# Fitting a nanobody to a cupin domain

The target was a cupin domain-containing protein from Betaproteobacteria. Its binding site spanned an N-terminal loop, a helix and the neighboring β-strands.

Target sequence: MVEPHAPIPATFEDFERQALAKGYEQALVRTWAPQQIVQQHRHDFHASALVVAGEMWLTQSGTTRHLVPGDTFELDRSEPHEERYGPDGATYWVARRTSAA

The binder was a nanobody, which started as: QLQLVESGGGLVQPGGSLRLSCEASGFTSYINGMGWYRQAPGKQRELVAFIFGAFFESYADSVKGRFTISRDNAKNTVYLQMNSLRPEDTAIYYCATHVYGINPRGRSRYYWGKGTPVTVSS

Co-folded model of the target and the binder:
Amino acid sequence: MVEPHAPIPATFEDFERQALAKGYEQALVRTWAPQQIVQQHRHDFHASALVVAGEMWLTQSGTTRHLVPGDTFELDRSEPHEERYGPDGATYWVARRTSAA
Amino acid sequence: QLQLVESGGGLVQPGGSLRLSCEASGFTSYINGMGWYRQAPGKQRELVAFIFGAFFESYADSVKGRFTISRDNAKNTVYLQMNSLRPEDTAIYYCATHVYGINPRGRSRYYWGKGTPVTVSS
Repeated sequence: MVEPHAPIPATFEDFERQALAKGYEQALVRTWAPQQIVQQHRHDFHASALVVAGEMWLTQSGTTRHLVPGDTFELDRSEPHEERYGPDGATYWVARRTSAA
Repeated sequence: QLQLVESGGGLVQPGGSLRLSCEASGFTSYINGMGWYRQAPGKQRELVAFIFGAFFESYADSVKGRFTISRDNAKNTVYLQMNSLRPEDTAIYYCATHVYGINPRGRSRYYWGKGTPVTVSS
């Protein structure tokens, strides 16, 4: 049994600092409402995210993954994806850049 | 089948250094994160250092500045450089890896090594 969100001494400020050092252009906190559904869409940026609270289901490239705190996901620029959020919503930290990964 | 093999533990004097290695083998294509936990006798297992996803490194406060995690993705190997070791670092160190869930209802999960003991003592 693993505790993926057990107290990792981690802050958004540290996530942001590391993301910028790695060449990402911005980092932000995204919070999503209970049971929210975001139908298939795409972004003009590459995204690298870490789930920190709640849970979500992400569908990309024909695969749906259940993500809980400690899980990460990567979205390439213009990659189609859709999302569904759990009964308590979810929060993730996300780093974004417009350059190719 | 994913397997994790730790190495590099041992007995060291306070102030000394050790470098732990953990190689993942088998079904490695969906490895999402890798890192280290430790468990001292009578205590709960705790995070030491972990690399989440593409870049994010997290360290326990008690080891910041002394331990450095690194990864060689070509070898599916994670390392823990432990410097300035203290008696309170004595524990069994477990490699852990985070793996994406698989189709169609995949869920990510952690896999654990058997552990490598580290003893810091005069």

Residues are numbered sequentially along each chain, not by an antibody scheme. Every structure and outcome here was computed, and none was measured in the lab. Each variant was built on the best design so far, called the baseline, and compared with it.

## CDR2 and the target helix

Asn32Ser + Phe56Gln was expected to be a far weaker binder than the starting design. In CDR1, Asn32 had hydrogen-bonded to target Thr72, while Phe56 in CDR2 had rested against target Ala10, Asp14, Phe15, Gln18 and Leu50. The variant could not be placed reliably on the target. A polar amide may have suited that partly greasy surface poorly, but this pair alone could not separate the two mutations.

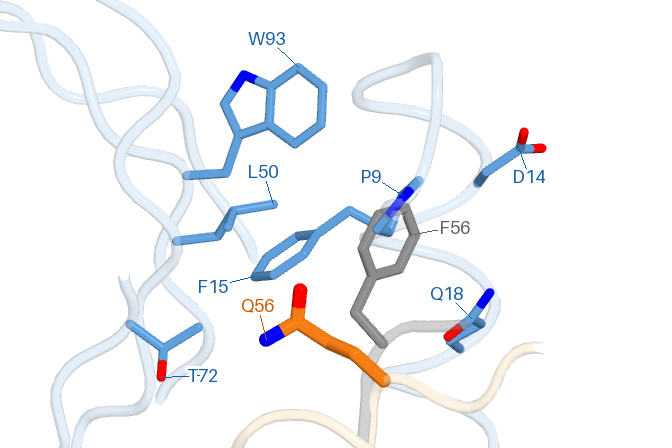
Phe56Gln, with the old side chain in gray, the new one in orange, and target residues including Asp14, Phe15, Gln18 and Leu50 in blue. Throughout, dashed lines are the polar contacts of just the one model drawn; the text counts only contacts that most of the models share.

With Phe55Asn + Arg107Tyr, the prediction was again a much weaker binder. The binder's Phe55 had nestled among Phe15, Gln18, Ala19 and Lys22 of the target helix, plus target Tyr24 and Ala95. Arg107, in CDR3, had only grazed target His66. No dependable complex emerged. The lost ring was the likelier cause, though it was not isolated here.

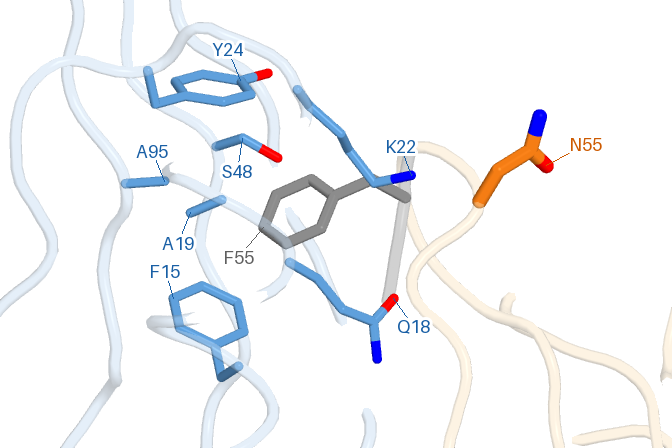
Phe55Asn beside target Phe15, Gln18, Ala19, Lys22 and Tyr24.

Phe55Ile, on its own, was also expected to bind far more weakly. The ring's packing against the helix gave way to an uncertain binding mode. Isoleucine is hydrophobic too, so the site seemed to need the shape or reach of phenylalanine as well as its greasiness.

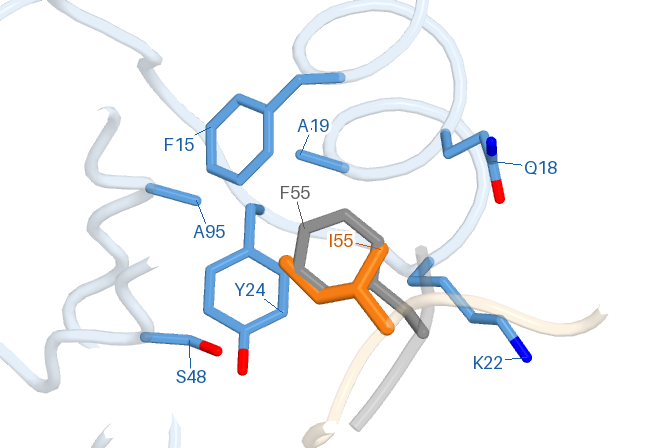
Phe55Ile among target Phe15, Ala19, Tyr24 and Ala95.

Phe55Val + Gly106Ala gave a much weaker predicted binder. Gly106, in CDR3, had made only glancing contact with target His66, and the variant's position was too uncertain to read new contacts. Valine probably fell short of the space that Phe55 had filled, although the alanine may have contributed.

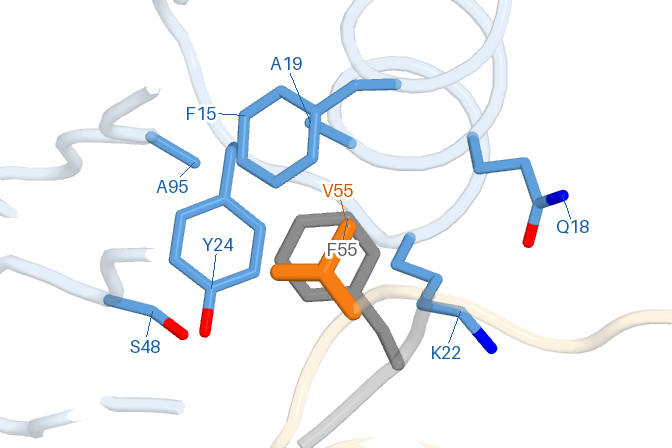
Phe55Val with target Phe15, Gln18, Tyr24 and Ala95.

Phe56Trp was expected to weaken binding sharply. Where phenylalanine had fitted against target Phe15 and Leu50, tryptophan yielded no trustworthy arrangement. Being aromatic was apparently not enough, perhaps because the double ring was the wrong shape for this space.

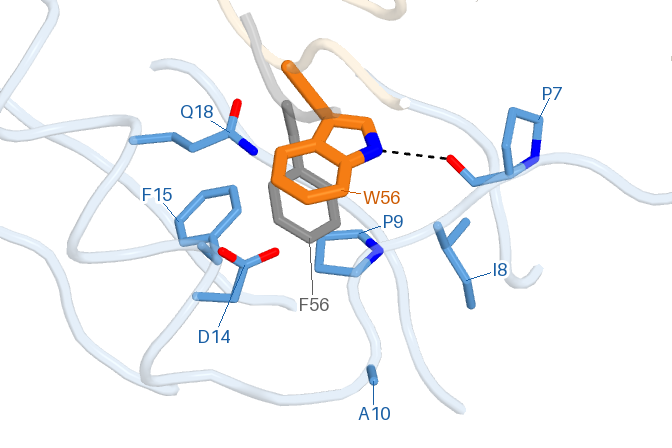
Phe56Trp near target Pro9, Ala10, Asp14, Phe15 and Gln18.

Phe56Leu + Glu57Ala was expected to be a weaker binder. Leu56 kept target Phe15 and Gln18 and reached Pro9, but let go of Ala10, Asp14 and Leu50. Binder position 57 still hydrogen-bonded to target Gln18, since that bond used its backbone. Farther away, the binder gained contacts with target Ala6, Pro7 and Gly70, while its His98 and Ser108 lost their hold on target Asp71. This suggested a shift across the interface, for which either mutation could have been responsible.

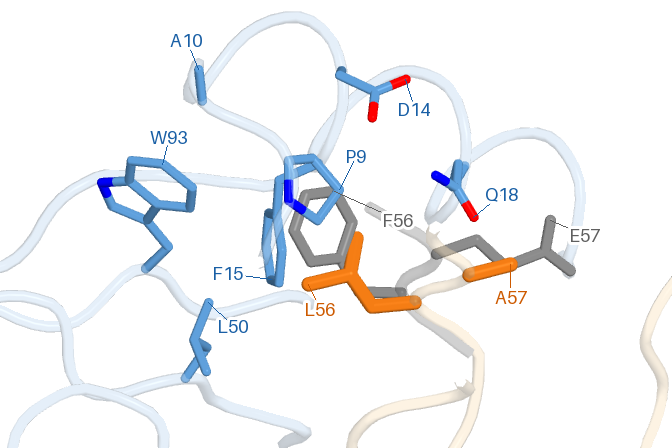
Phe56Leu + Glu57Ala with target Pro9, Phe15, Gln18 and Leu50.

For Phe55His, the expectation was a far weaker binder. No reliable contacts replaced the original packing against the helix. Histidine is flat but smaller and more polar than phenylalanine, so all the substitutions at this position were consistent with a need for a full-sized, nonpolar ring.

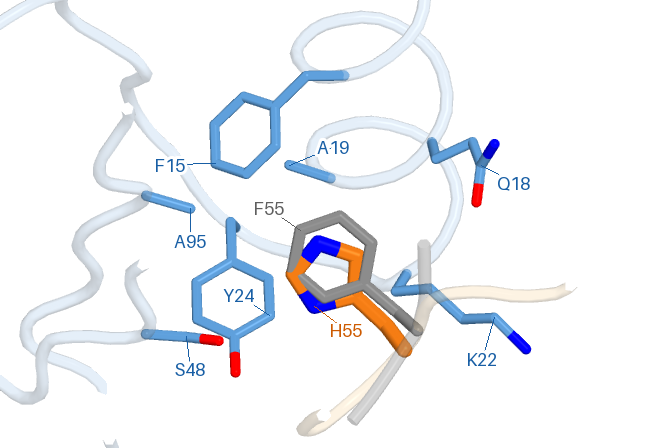
Phe55His alongside target Phe15, Ala19, Lys22 and Tyr24.

Gly53Gln lowered the expected binding strength. This CDR2 glycine had just brushed target Thr72, and glutamine found no lasting partner. The binder gained contacts with target Pro7 and Gly70, but its Phe52 lost target Ile8, and its Phe56 lost target Ala10 and Asp14. Adding a side chain may have disturbed how the loop presented its rings.

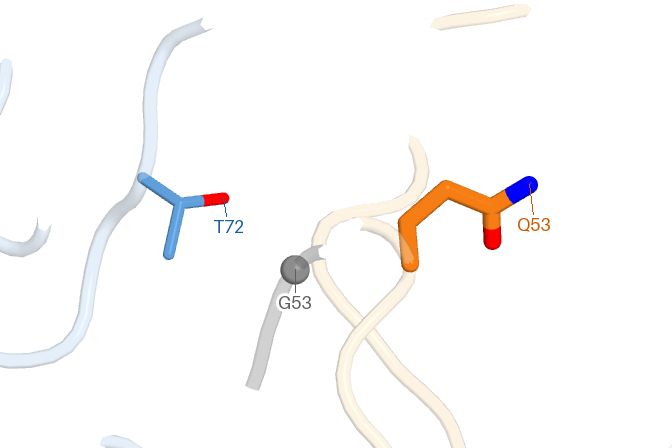
Gly53Gln near target Thr72.

## Around the target's Arg65, Asp71 and Thr72

Tyr100Arg was expected to bind about as well as the baseline, which remained the starting design. In CDR3, Tyr100 had leaned against target Arg65. Arginine kept that packing despite bringing two positive charges together, so any repulsion seemed small or was offset.

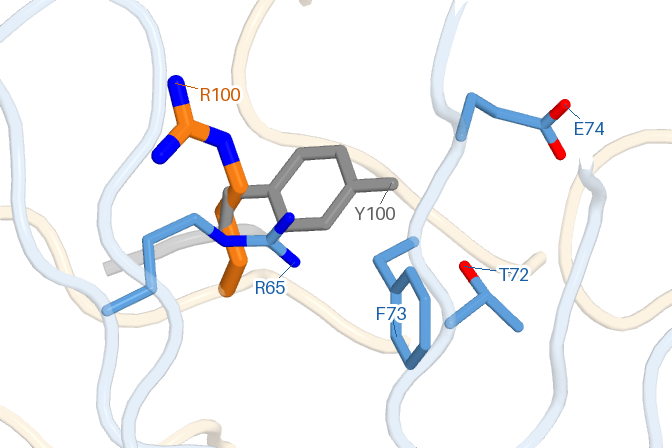
Tyr100Arg with target Arg65, Thr72, Phe73 and Glu74.

Asn32Ser, on its own, was expected to be a stronger binder and became the new baseline. The asparagine's hydrogen bond to target Thr72 disappeared, and serine only skimmed target Gly70, Asp71 and Thr72. Those contacts did not explain the gain, though a shorter side chain may have eased the fit. The result also pointed to Phe56Gln as the damaging half of the first variant.

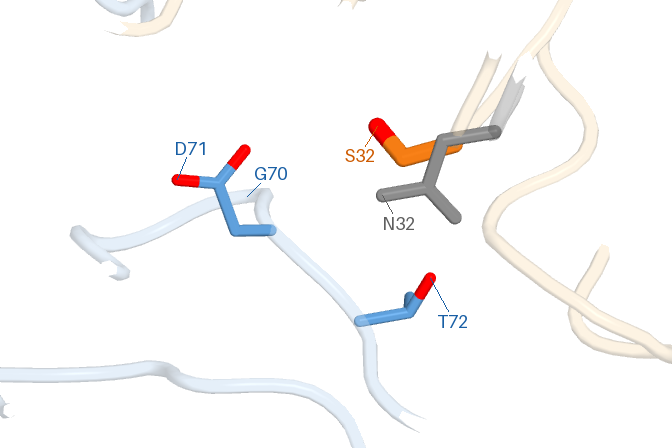
Asn32Ser beside target Gly70, Asp71 and Thr72.

Tyr100Glu + Ile102Ser came out as a weaker predicted binder. In the new baseline, Tyr100 had hydrogen-bonded to target Arg65 and lain against both it and Leu67. Glutamate formed a salt bridge with Arg65, but gave up the packing and sat near the negative charge of target Asp71. Those costs may have outweighed the bridge. Binder position 102 had no persistent contact in either form, though an effect on CDR3 shape remained possible.

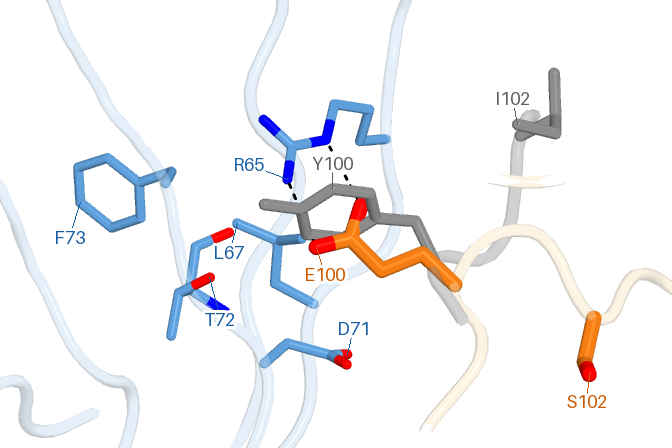
Tyr100Glu + Ile102Ser with target Arg65, Leu67 and Asp71.

Ile102Phe + Ser108Ile left expected binding essentially unchanged and was not carried forward. Of these CDR3 residues, Ile102 had lacked a consistent partner and Ser108 had only lightly touched target His5 and Val68. Neither replacement settled against the target, so the added hydrophobic bulk apparently had nothing to cover. New hydrogen bonds from binder Tyr30 and Ser32 to target Thr72 brought no net benefit.

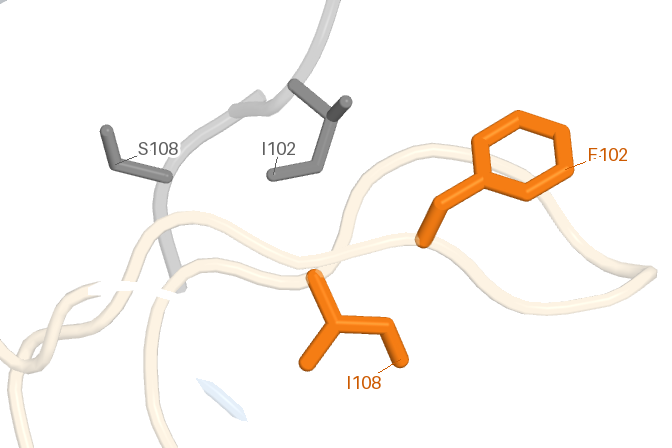
Ile102Phe + Ser108Ile, with the old binder overlaid on the new pose and no target residue near enough to draw.

Gly53Ala was expected to be a far weaker binder. The glycine had scarcely met target Thr72, yet one added methyl group left no credible complex. Since glutamine had also hurt, though less and on an earlier baseline, the loop may have depended on backbone angles that glycine adopts most easily.

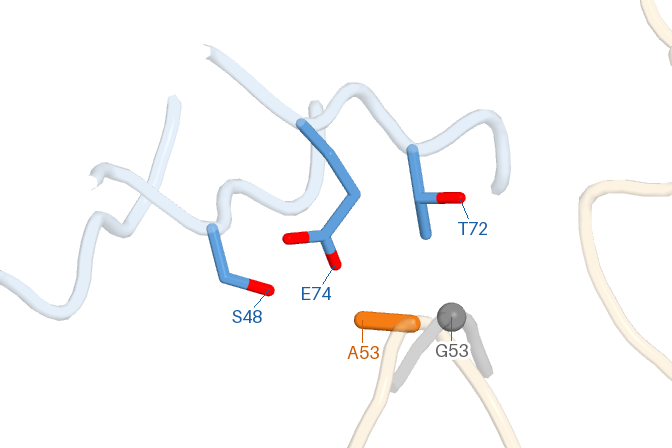
Gly53Ala near target Ser48, Thr72 and Glu74.

Tyr100Ser raised the expected binding strength and joined Asn32Ser in the baseline. Serine lost the tyrosine's contact with target Leu67, but kept the hydrogen bond and packing with Arg65 and added a hydrogen bond to Asp71. In CDR1, Tyr30 now met target Arg65, and Ser32 sat against target Thr72 and bonded to its backbone. A small, neutral hydroxyl can partner both a positive and a negative neighbor, and here it may also have let CDR1 approach more closely.

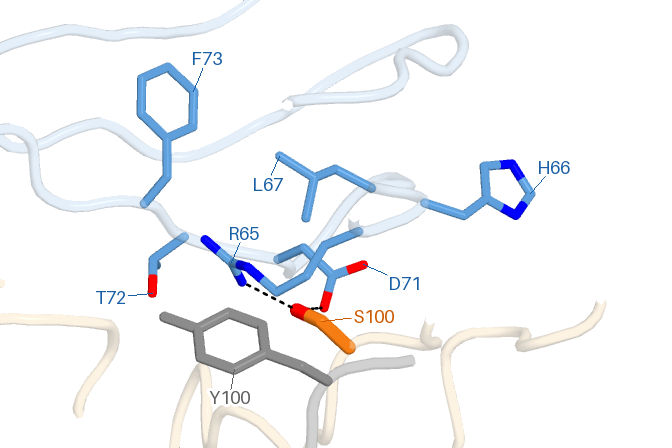
Tyr100Ser among target Arg65, Leu67, Asp71 and Thr72.

## Around the target's Leu50 and Gly70

Phe52Tyr made no real difference to predicted binding, so the baseline stood. This CDR2 ring had touched target Pro7, Leu50 and Gly70, and tyrosine retained Leu50 and Gly70. Its hydroxyl seemed tolerated but gained no hydrogen bond to the target.

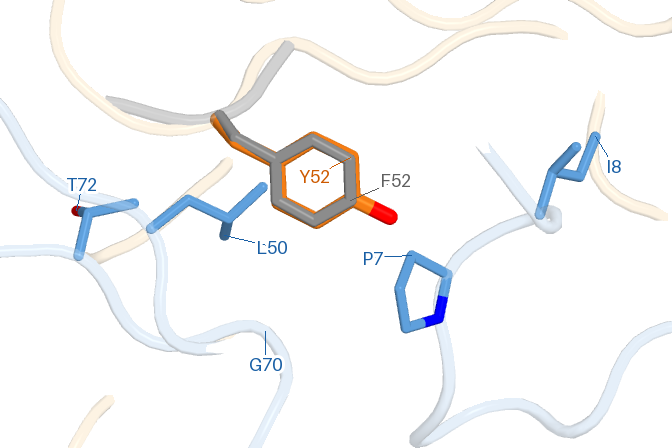
Phe52Tyr with target Pro7, Leu50 and Gly70.

Phe56His was expected to be a weaker binder. Histidine held on to target Phe15 and Gln18 and picked up Pro9, but lost Ala10, Asp14, Leu50 and Trp93. Binder Ser108 also lost a hydrogen bond to the backbone of target His66, while framework Leu47 gained contact with target Pro7. Like leucine, histidine missed Leu50, suggesting that phenylalanine best spanned the gap between the target's helix and strand.

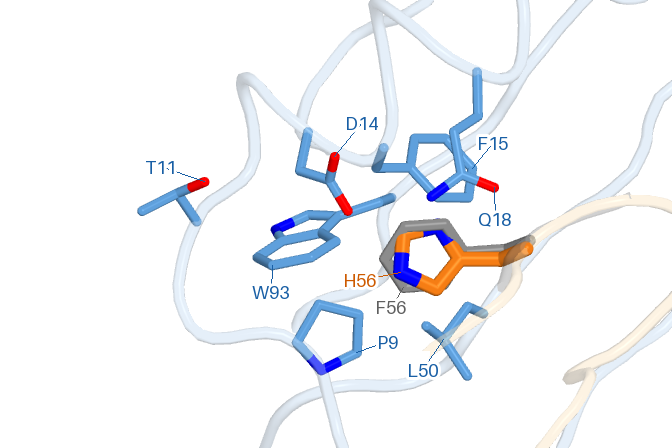
Phe56His beside target Pro9, Phe15, Gln18, Leu50 and Trp93.

His98Arg + Asn103Gly was expected to be a stronger binder, and both CDR3 mutations were kept. His98 had hydrogen-bonded to the backbone of target Gly70 and rested against Gly70 and Asp71. Arginine bonded to the backbones of target Pro69 and Gly70 and formed a salt bridge with Asp71, a natural use of its long, positive side chain. Gly103 gave up the asparagine's contacts with target Trp57 and its packing against target Thr64, but preserved the backbone pairing with Thr64.

Elsewhere, binder Tyr30 engaged target Thr63 and binder Leu47 reached target Pro7, while the binder's Ser32, Phe56 and Ser100 each shed some packing. The salt bridge was a plausible source of the gain, but neither mutation was tested alone.

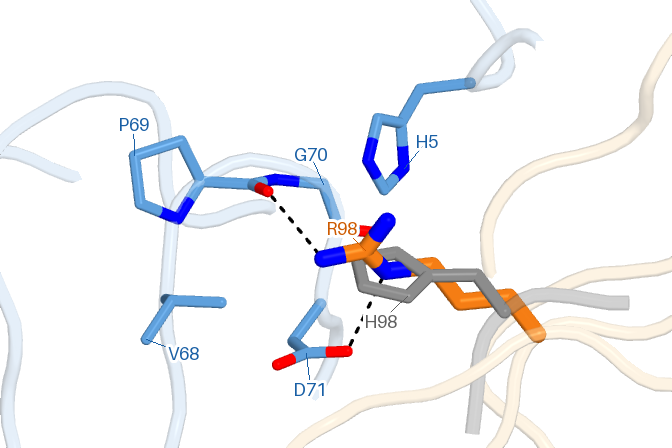
His98Arg with target Pro69, Gly70 and Asp71.

## The whole interface

The best design carried Asn32Ser + His98Arg + Tyr100Ser + Asn103Gly. It was expected to be a far stronger binder than the start, and its interface was modelled with confidence.

Final sequence: QLQLVESGGGLVQPGGSLRLSCEASGFTSYISGMGWYRQAPGKQRELVAFIFGAFFESYADSVKGRFTISRDNAKNTVYLQMNSLRPEDTAIYYCATRVSGIGPRGRSRYYWGKGTPVTVSS

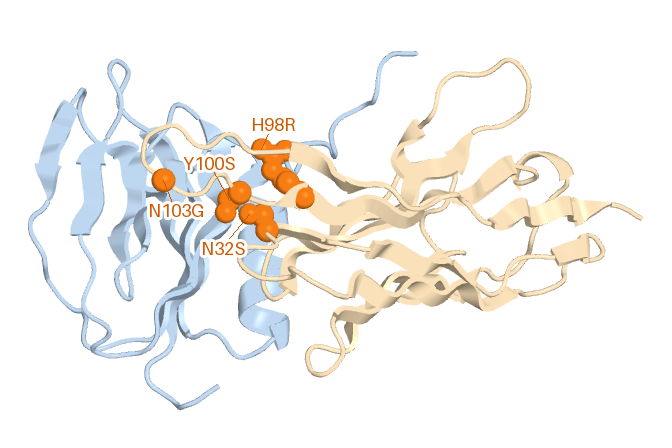
The final complex, with the target in pale blue, the binder in pale orange and the side chains that differ from the start as orange spheres.

Above all, the predictions favored phenylalanine at binder positions 55 and 56. The first lay among the target's helix, Tyr24 and Ala95, and the second linked that helix to target Leu50. Every variant that replaced either was expected to bind more weakly, whether the substitute was polar, aliphatic or another ring. Nearby, binder position 53 did best as glycine, while position 52 accepted phenylalanine or tyrosine.

Along the polar stretch from target Thr63 to Thr72, the predictions favored small hydrogen-bonding side chains, with serine at binder positions 32 and 100. They also favored an arginine at 98 reaching target Asp71, introduced together with glycine at 103. Backbone hydrogen bonds from binder Gly101 and Gly103 to target His66 and Thr64 completed this edge.

The predictions argued against disturbing Gly53, Phe55 or Phe56 and, less certainly, against putting a negative charge at binder position 100, where target Asp71 lay close to Arg65. Extra hydrophobic bulk at binder positions 102 and 108 offered no predicted advantage.